Engineer: How does a binder hold a surface where small hydrophobic patches lie among polar and charged groups? Covering the patches can also strip water from their neighbours, which then need new hydrogen bonds. The target is Polaribacter ribosomal protein S18 acetylase RimI, and the design is a 91-residue minibinder.

Target: MNDLEIRPYEDKYHKDFKKINLHWLNKFELYEKADDALLNHPEVFIKNGATILLAHLDSKIVGTICVNPIEKTLNEILKFAVIDGYKGLGIGKKLMNCGIDICKQNKVKTIILESSSKLKDALKMYEKFGFQHIKVKNTHFVTADIKMELKLK

Starting binder: NSDSDEKEEEIKKELKKELKELIERLKKIAESVKDKDSPFKNLPEEEKDEIYSLASSLLYYGAKILKGEDKELLKRTVKYAKEVLKELESR

Analyst: All structures and binding effects here are predictions, not measurements. The binder's second helix lies along target Ala37, His41, Val44 and Phe45. The following loop meets target Glu71 and Lys72, and the third helix reaches target Lys47, Asn48 and Pro69. Each variant is built on, and compared with, the best design so far, called the baseline.

Engineer: What does L54I+E69Q do, in the second helix and the loop?

Analyst: Predicted affinity falls sharply. In the baseline, binder Leu54 rests against target His41, and binder Glu69 has a backbone hydrogen bond with target Glu71. The variant cannot be placed reliably. Isoleucine branches close to the backbone and may fit poorly, but either mutation could be responsible.

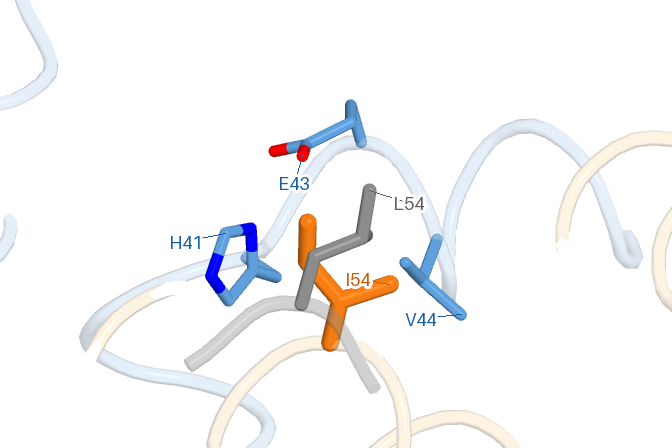
L54I is shown near target His41, Glu43 and Val44, with the old side chain gray, the new one orange and target residues blue. Dashes in these pictures mark polar contacts in a single prediction; the description keeps to bonds found in a majority of the models.

Engineer: And Y52F, in the second helix?

Analyst: Predicted binding is about the same, so the baseline stays. Binder Tyr52 only grazes target Lys33, and phenylalanine makes no lasting contact. The hydroxyl that distinguishes them seems to contribute little.

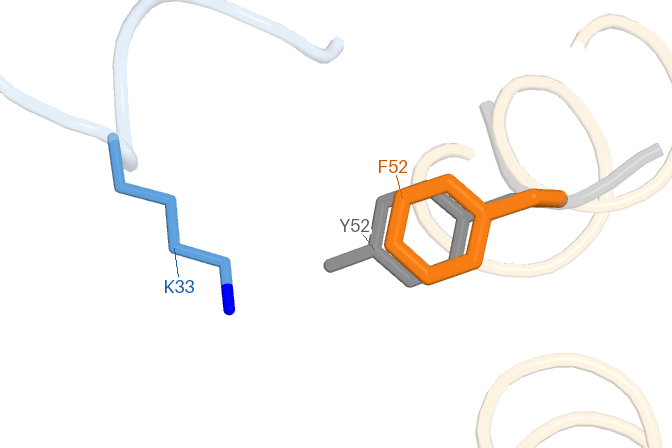
Y52F is shown with target Lys33.

Engineer: What about R76M+T77Q, in the third helix?

Analyst: It comes out far behind in the prediction. Binder Arg76 originally hydrogen-bonds to the backbone of target Asn48, a residue that binder Thr77 brushes. Methionine cannot donate that bond and glutamine needs more room, but with no dependable model of this complex, both explanations are tentative.

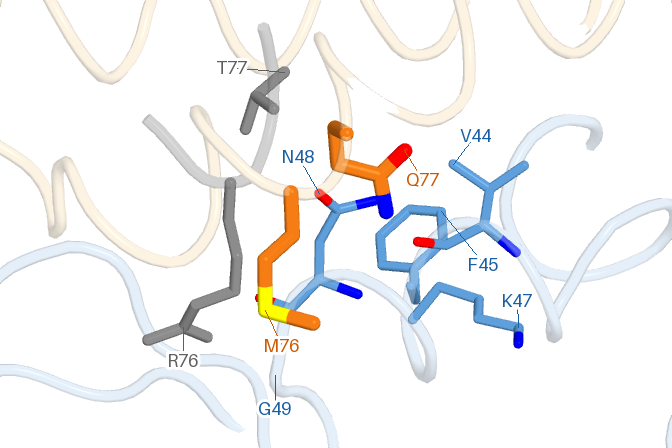
R76M+T77Q is overlaid on the earlier pose, near target Lys47, Asn48 and Gly49.

Engineer: How does E50I+L58V fare, in the second helix?

Analyst: It is predicted to bind much more weakly, and its placement is uncertain. Binder Glu50 and Leu58 only skim target His41 and Val44, respectively, so their contacts hardly explain the loss. Two beta-branched replacements might make the helix less stable.

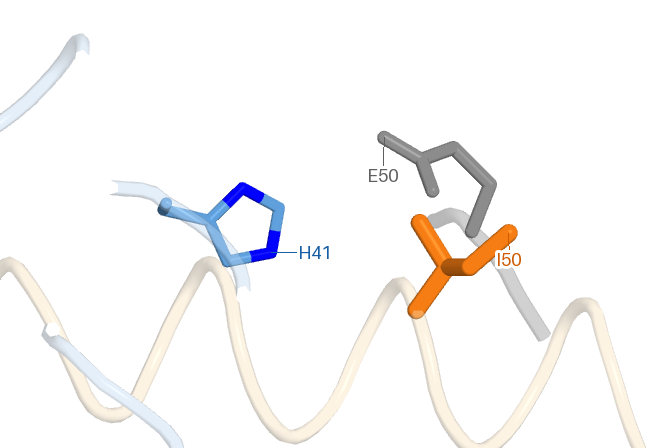
E50I is shown beside target His41.

Engineer: What happens with Y52E?

Analyst: Predicted affinity rises sharply, and this variant becomes the baseline. Binder Glu52 has no persistent target contact, so no direct bond accounts for it. Since phenylalanine changes little here, the negative charge may be what matters, perhaps through longer-range attraction to target Lys33.

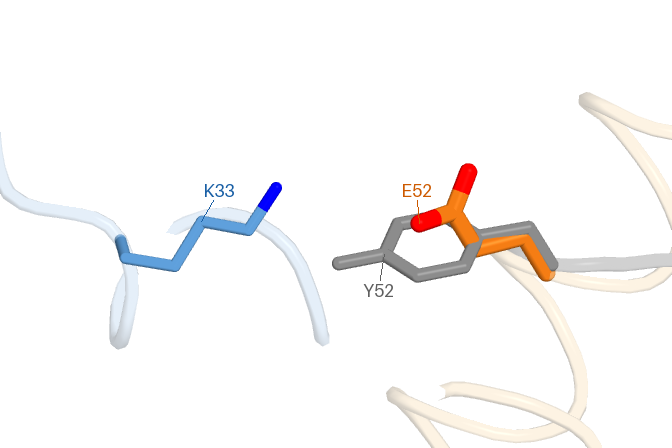
Y52E is shown with target Lys33.

Engineer: And S57A, further along that helix?

Analyst: It is predicted to bind more tightly and is carried forward. In the baseline, binder Ser57 hydrogen-bonds to the backbone of target Ala37. Alanine gives up that bond but still nestles against target Ala37 and His41. A small nonpolar residue that favors helices plausibly suits this close approach better than a hydroxyl does.

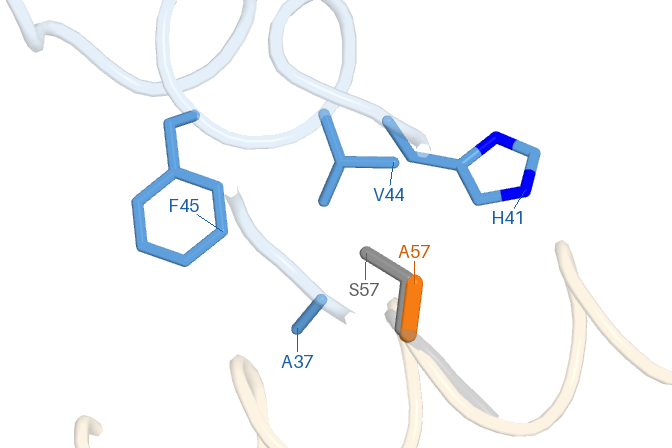
S57A is shown among target Ala37, His41, Val44 and Phe45.

Engineer: What does L54K do, one turn back?

Analyst: It comes out behind in the prediction. Binder Lys54 keeps leucine's packing and backbone hydrogen bond with target His41, so those contacts do not explain it. Binder Glu50 now lies near the like-charged target Glu43, and partly burying lysine's charge may also carry a cost.

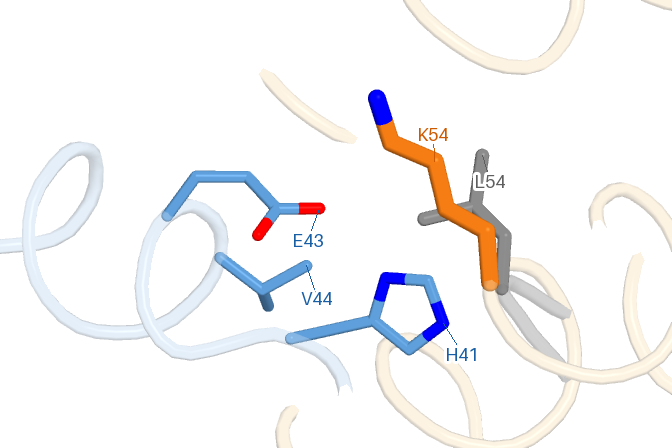
L54K is shown near target His41, Glu43 and Val44.

Engineer: How about K75R, in the third helix?

Analyst: Predicted affinity is essentially unchanged, and binder Lys75 stays. Neither side chain engages the target consistently, and the swap preserves the positive charge.

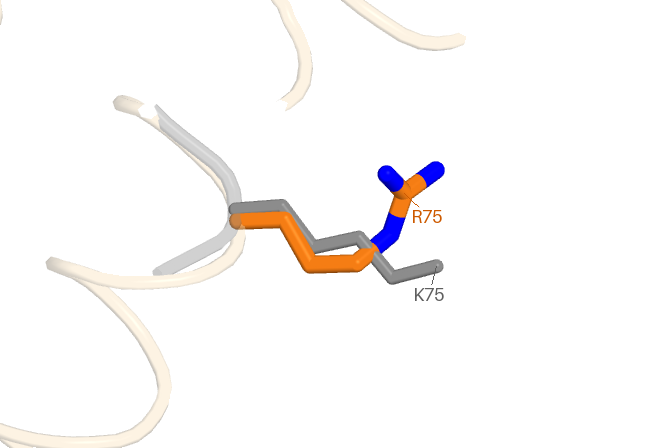
K75R is shown with no target residue close enough to draw.

Engineer: And L73A, in the same helix?

Analyst: It is predicted to destabilize the complex greatly. Binder Leu73 covers target Pro69, Ile70 and Glu71, and alanine loses those contacts. Hydrogen bonds appear from binder Tyr61 to target Asn68 and from binder Thr77 to target Asn48, but they apparently cannot replace the nonpolar packing against this strand.

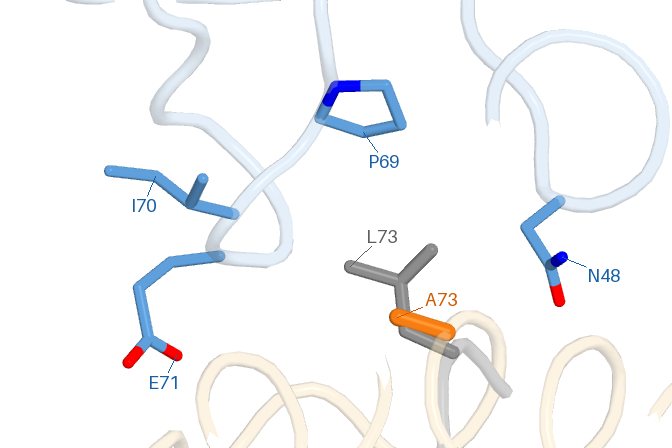
L73A is shown with target Asn48, Pro69, Ile70 and Glu71.

Engineer: What comes of S53G, in the second helix?

Analyst: Predicted affinity falls steeply. Binder Ser53 both touches and hydrogen-bonds to target His41. Glycine scarcely reaches it, and binder Leu54 also loses its packing there. The serine probably helps seat the histidine, and glycine's flexibility may loosen the helix too.

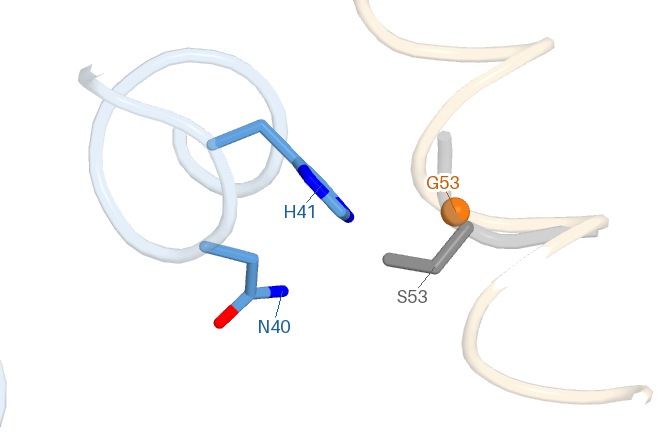
S53G is shown beside target Asn40 and His41.

Engineer: What does the prediction say about L73M?

Analyst: The variant is predicted to bind more weakly, so leucine stays. Binder Met73 still reaches target Pro69, Ile70 and Glu71, and binder Thr77 gains a hydrogen bond to target Asn48, but binder Asp70 stops leaning on target Glu71. Alongside the alanine result, this suggests that both bulk and leucine's branched shape matter.

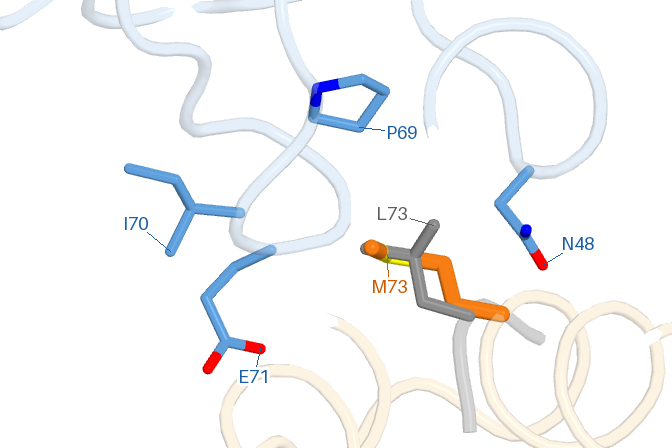
L73M is shown with target Asn48, Pro69, Ile70 and Glu71.

Engineer: How does L59V+Y61R do, in the second helix?

Analyst: It comes out ahead in the prediction, and both mutations join the baseline. Binder Tyr61 lies against target Val44, Phe45 and Asn48. Arginine keeps the first two contacts and hydrogen-bonds to target Asn68 and the backbones of target Asn48 and Pro69. Its hydrocarbon stem and polar tip seem suited to this mixed surface. Binder position 59 has no stable contact before or after, but the pairing prevents separate credit.

Elsewhere, binder Leu58, Ile65 and Arg76 gain contacts with target Val44, Asn48 and Lys47, respectively. Binder Lys64 loses its salt bridge to target Glu76, and binder Leu73 retains only target Pro69.

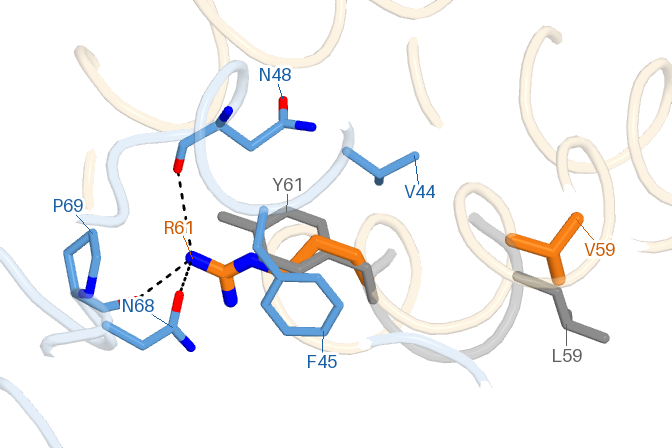
L59V+Y61R is shown with target Val44, Phe45, Asn48, Asn68 and Pro69.

Engineer: What about E69R+R76Q, in the loop and third helix?

Analyst: The prediction is about level, so neither is kept. Binder position 69 retains its backbone hydrogen bond with target Glu71 despite the charge reversal, as a main-chain bond can. Binder Gln76 still bonds to the backbone of target Lys47 and touches target Lys47 and Asn48, though it loses target Gly49.

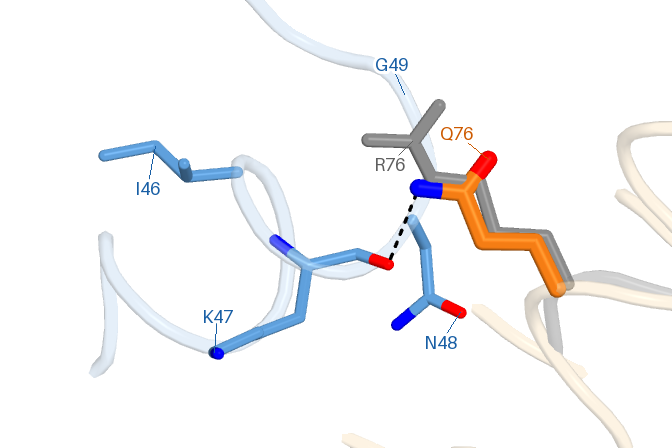
R76Q is shown near target Ile46, Lys47, Asn48 and Gly49.

Engineer: And R76K alone?

Analyst: Predicted affinity holds roughly steady, and the baseline stands. Binder Lys76 stays against target Lys47 and Asn48 without arginine's backbone hydrogen bond. That bond therefore looks dispensable in this baseline, where several long polar side chains seem to serve.

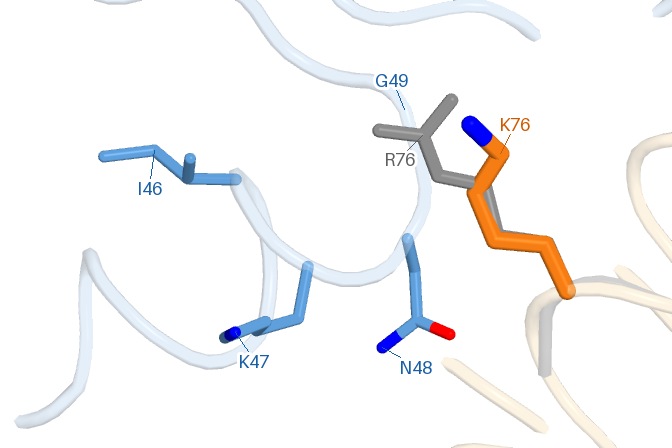
R76K is shown near target Ile46, Lys47, Asn48 and Gly49.

Engineer: What follows from D70E+Y80I, also in the loop and third helix?

Analyst: Binding is predicted to be far weaker, with no trustworthy bound arrangement. In the baseline, binder Asp70 touches target Glu71 and Lys72 and hydrogen-bonds to the latter's backbone, while binder Tyr80 covers target Val44 and Lys47. A longer acid could misplace the bond, or losing the ring could leave a gap; the pair does not tell us which.

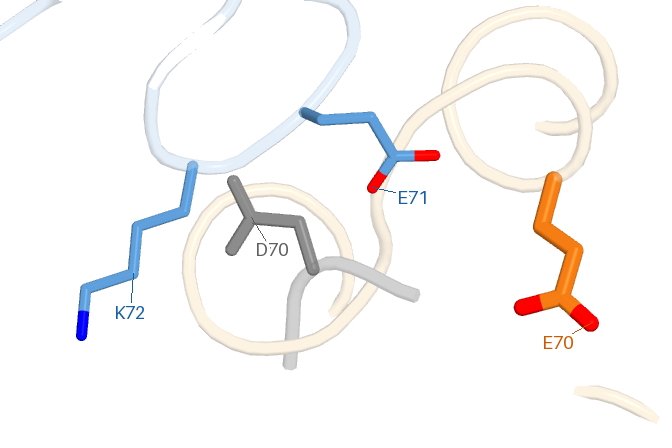
D70E is overlaid on the earlier pose, beside target Glu71 and Lys72.

Engineer: How does Y60H fare, in the second helix?

Analyst: Predicted affinity falls. Binder Tyr60 spans target Ala37 and Phe45, whereas histidine reaches only the alanine. The smaller, more polar ring probably covers this hydrophobic patch less well.

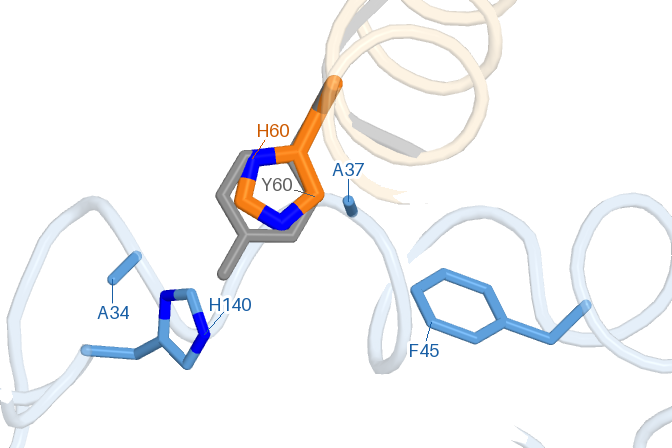
Y60H is shown with target Ala34, Ala37, Phe45 and His140.

Engineer: And R61T, next door?

Analyst: It is predicted to destabilize the complex strongly. Binder Thr61 touches target Phe45 and hydrogen-bonds to target Asn48, but loses target Val44, Asn68 and Pro69. Binder Ser53 and Ala57 also lose packing with target His41, as does binder Tyr60 with target Ala37. New hydrogen bonds from binder Glu50 to target His41, and a salt bridge from binder Glu52 to target Lys33, do not compensate. Threonine may be too short to keep the helix seated.

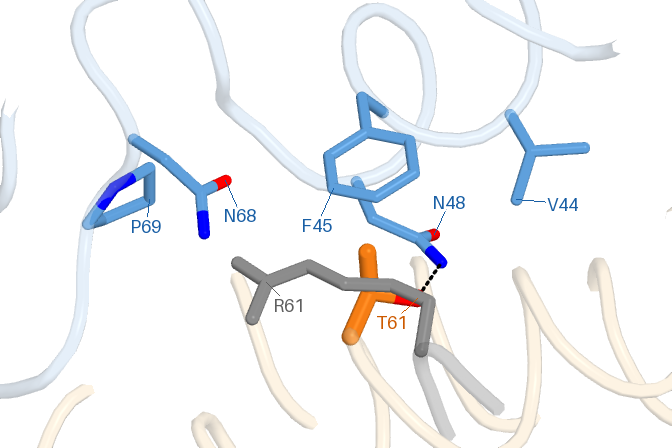
R61T is shown with target Val44, Phe45, Asn48, Asn68 and Pro69.

Engineer: What does S53R+Y60R do, on that same helix?

Analyst: It comes out far behind in the prediction and has no reliable placement. Arginine may crowd target His41 where binder Ser53 fits, or put charge on the patch that binder Tyr60 covers. Both positions are sensitive individually, but their shares here are unknown.

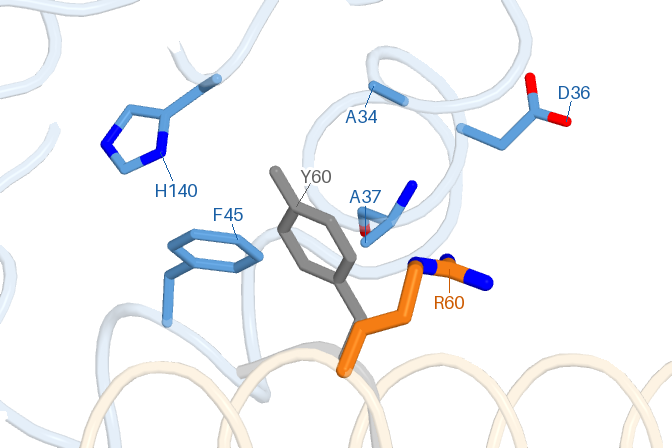
Y60R is overlaid on the earlier pose, near target Asp36, Ala37, Phe45 and His140.

Engineer: Which design is best overall?

Analyst: The one carrying Y52E+S57A+L59V+Y61R. It is predicted to bind far more tightly than the start, with a confidently modelled interface.

Final binder: NSDSDEKEEEIKKELKKELKELIERLKKIAESVKDKDSPFKNLPEEEKDEIESLASALVYRGAKILKGEDKELLKRTVKYAKEVLKELESR

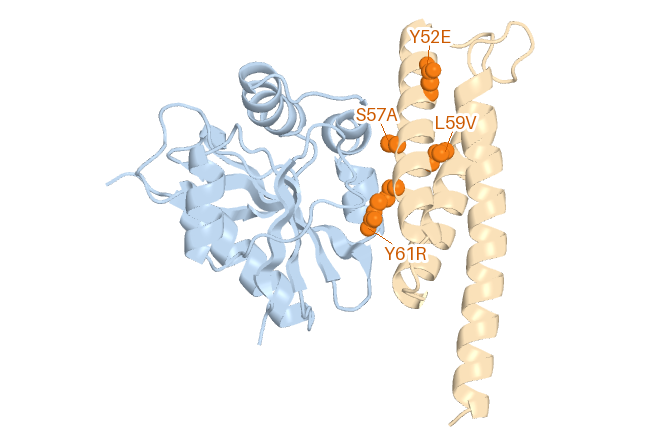
The final complex shows the target in pale blue and the binder in pale orange, with side chains that differ from the start as orange spheres.

Engineer: So what does this target want from a binder?

Analyst: The predictions favor a helix fitted closely around target His41, with a small hydrogen-bonding serine at binder position 53, leucine at 54 and alanine at 57. They favor binder Tyr60 over target Ala37 and Phe45, and binder Leu73 against target Pro69. Binder Arg61, introduced together with Val59, appears to link the hydrophobic patch to polar groups beyond it. Glutamate at binder position 52 brings a large predicted gain without a steady contact.

Binder positions 69, 75 and 76 tolerate some polar swaps, while binder Asp70 and Tyr80 are worth keeping, though only tested together. The predictions disfavor shrinking binder positions 53, 60, 61 or 73, or placing lysine at 54 or methionine at 73. They also suggest that extra hydrogen bonds are poor compensation when close packing at the core of this interface is lost.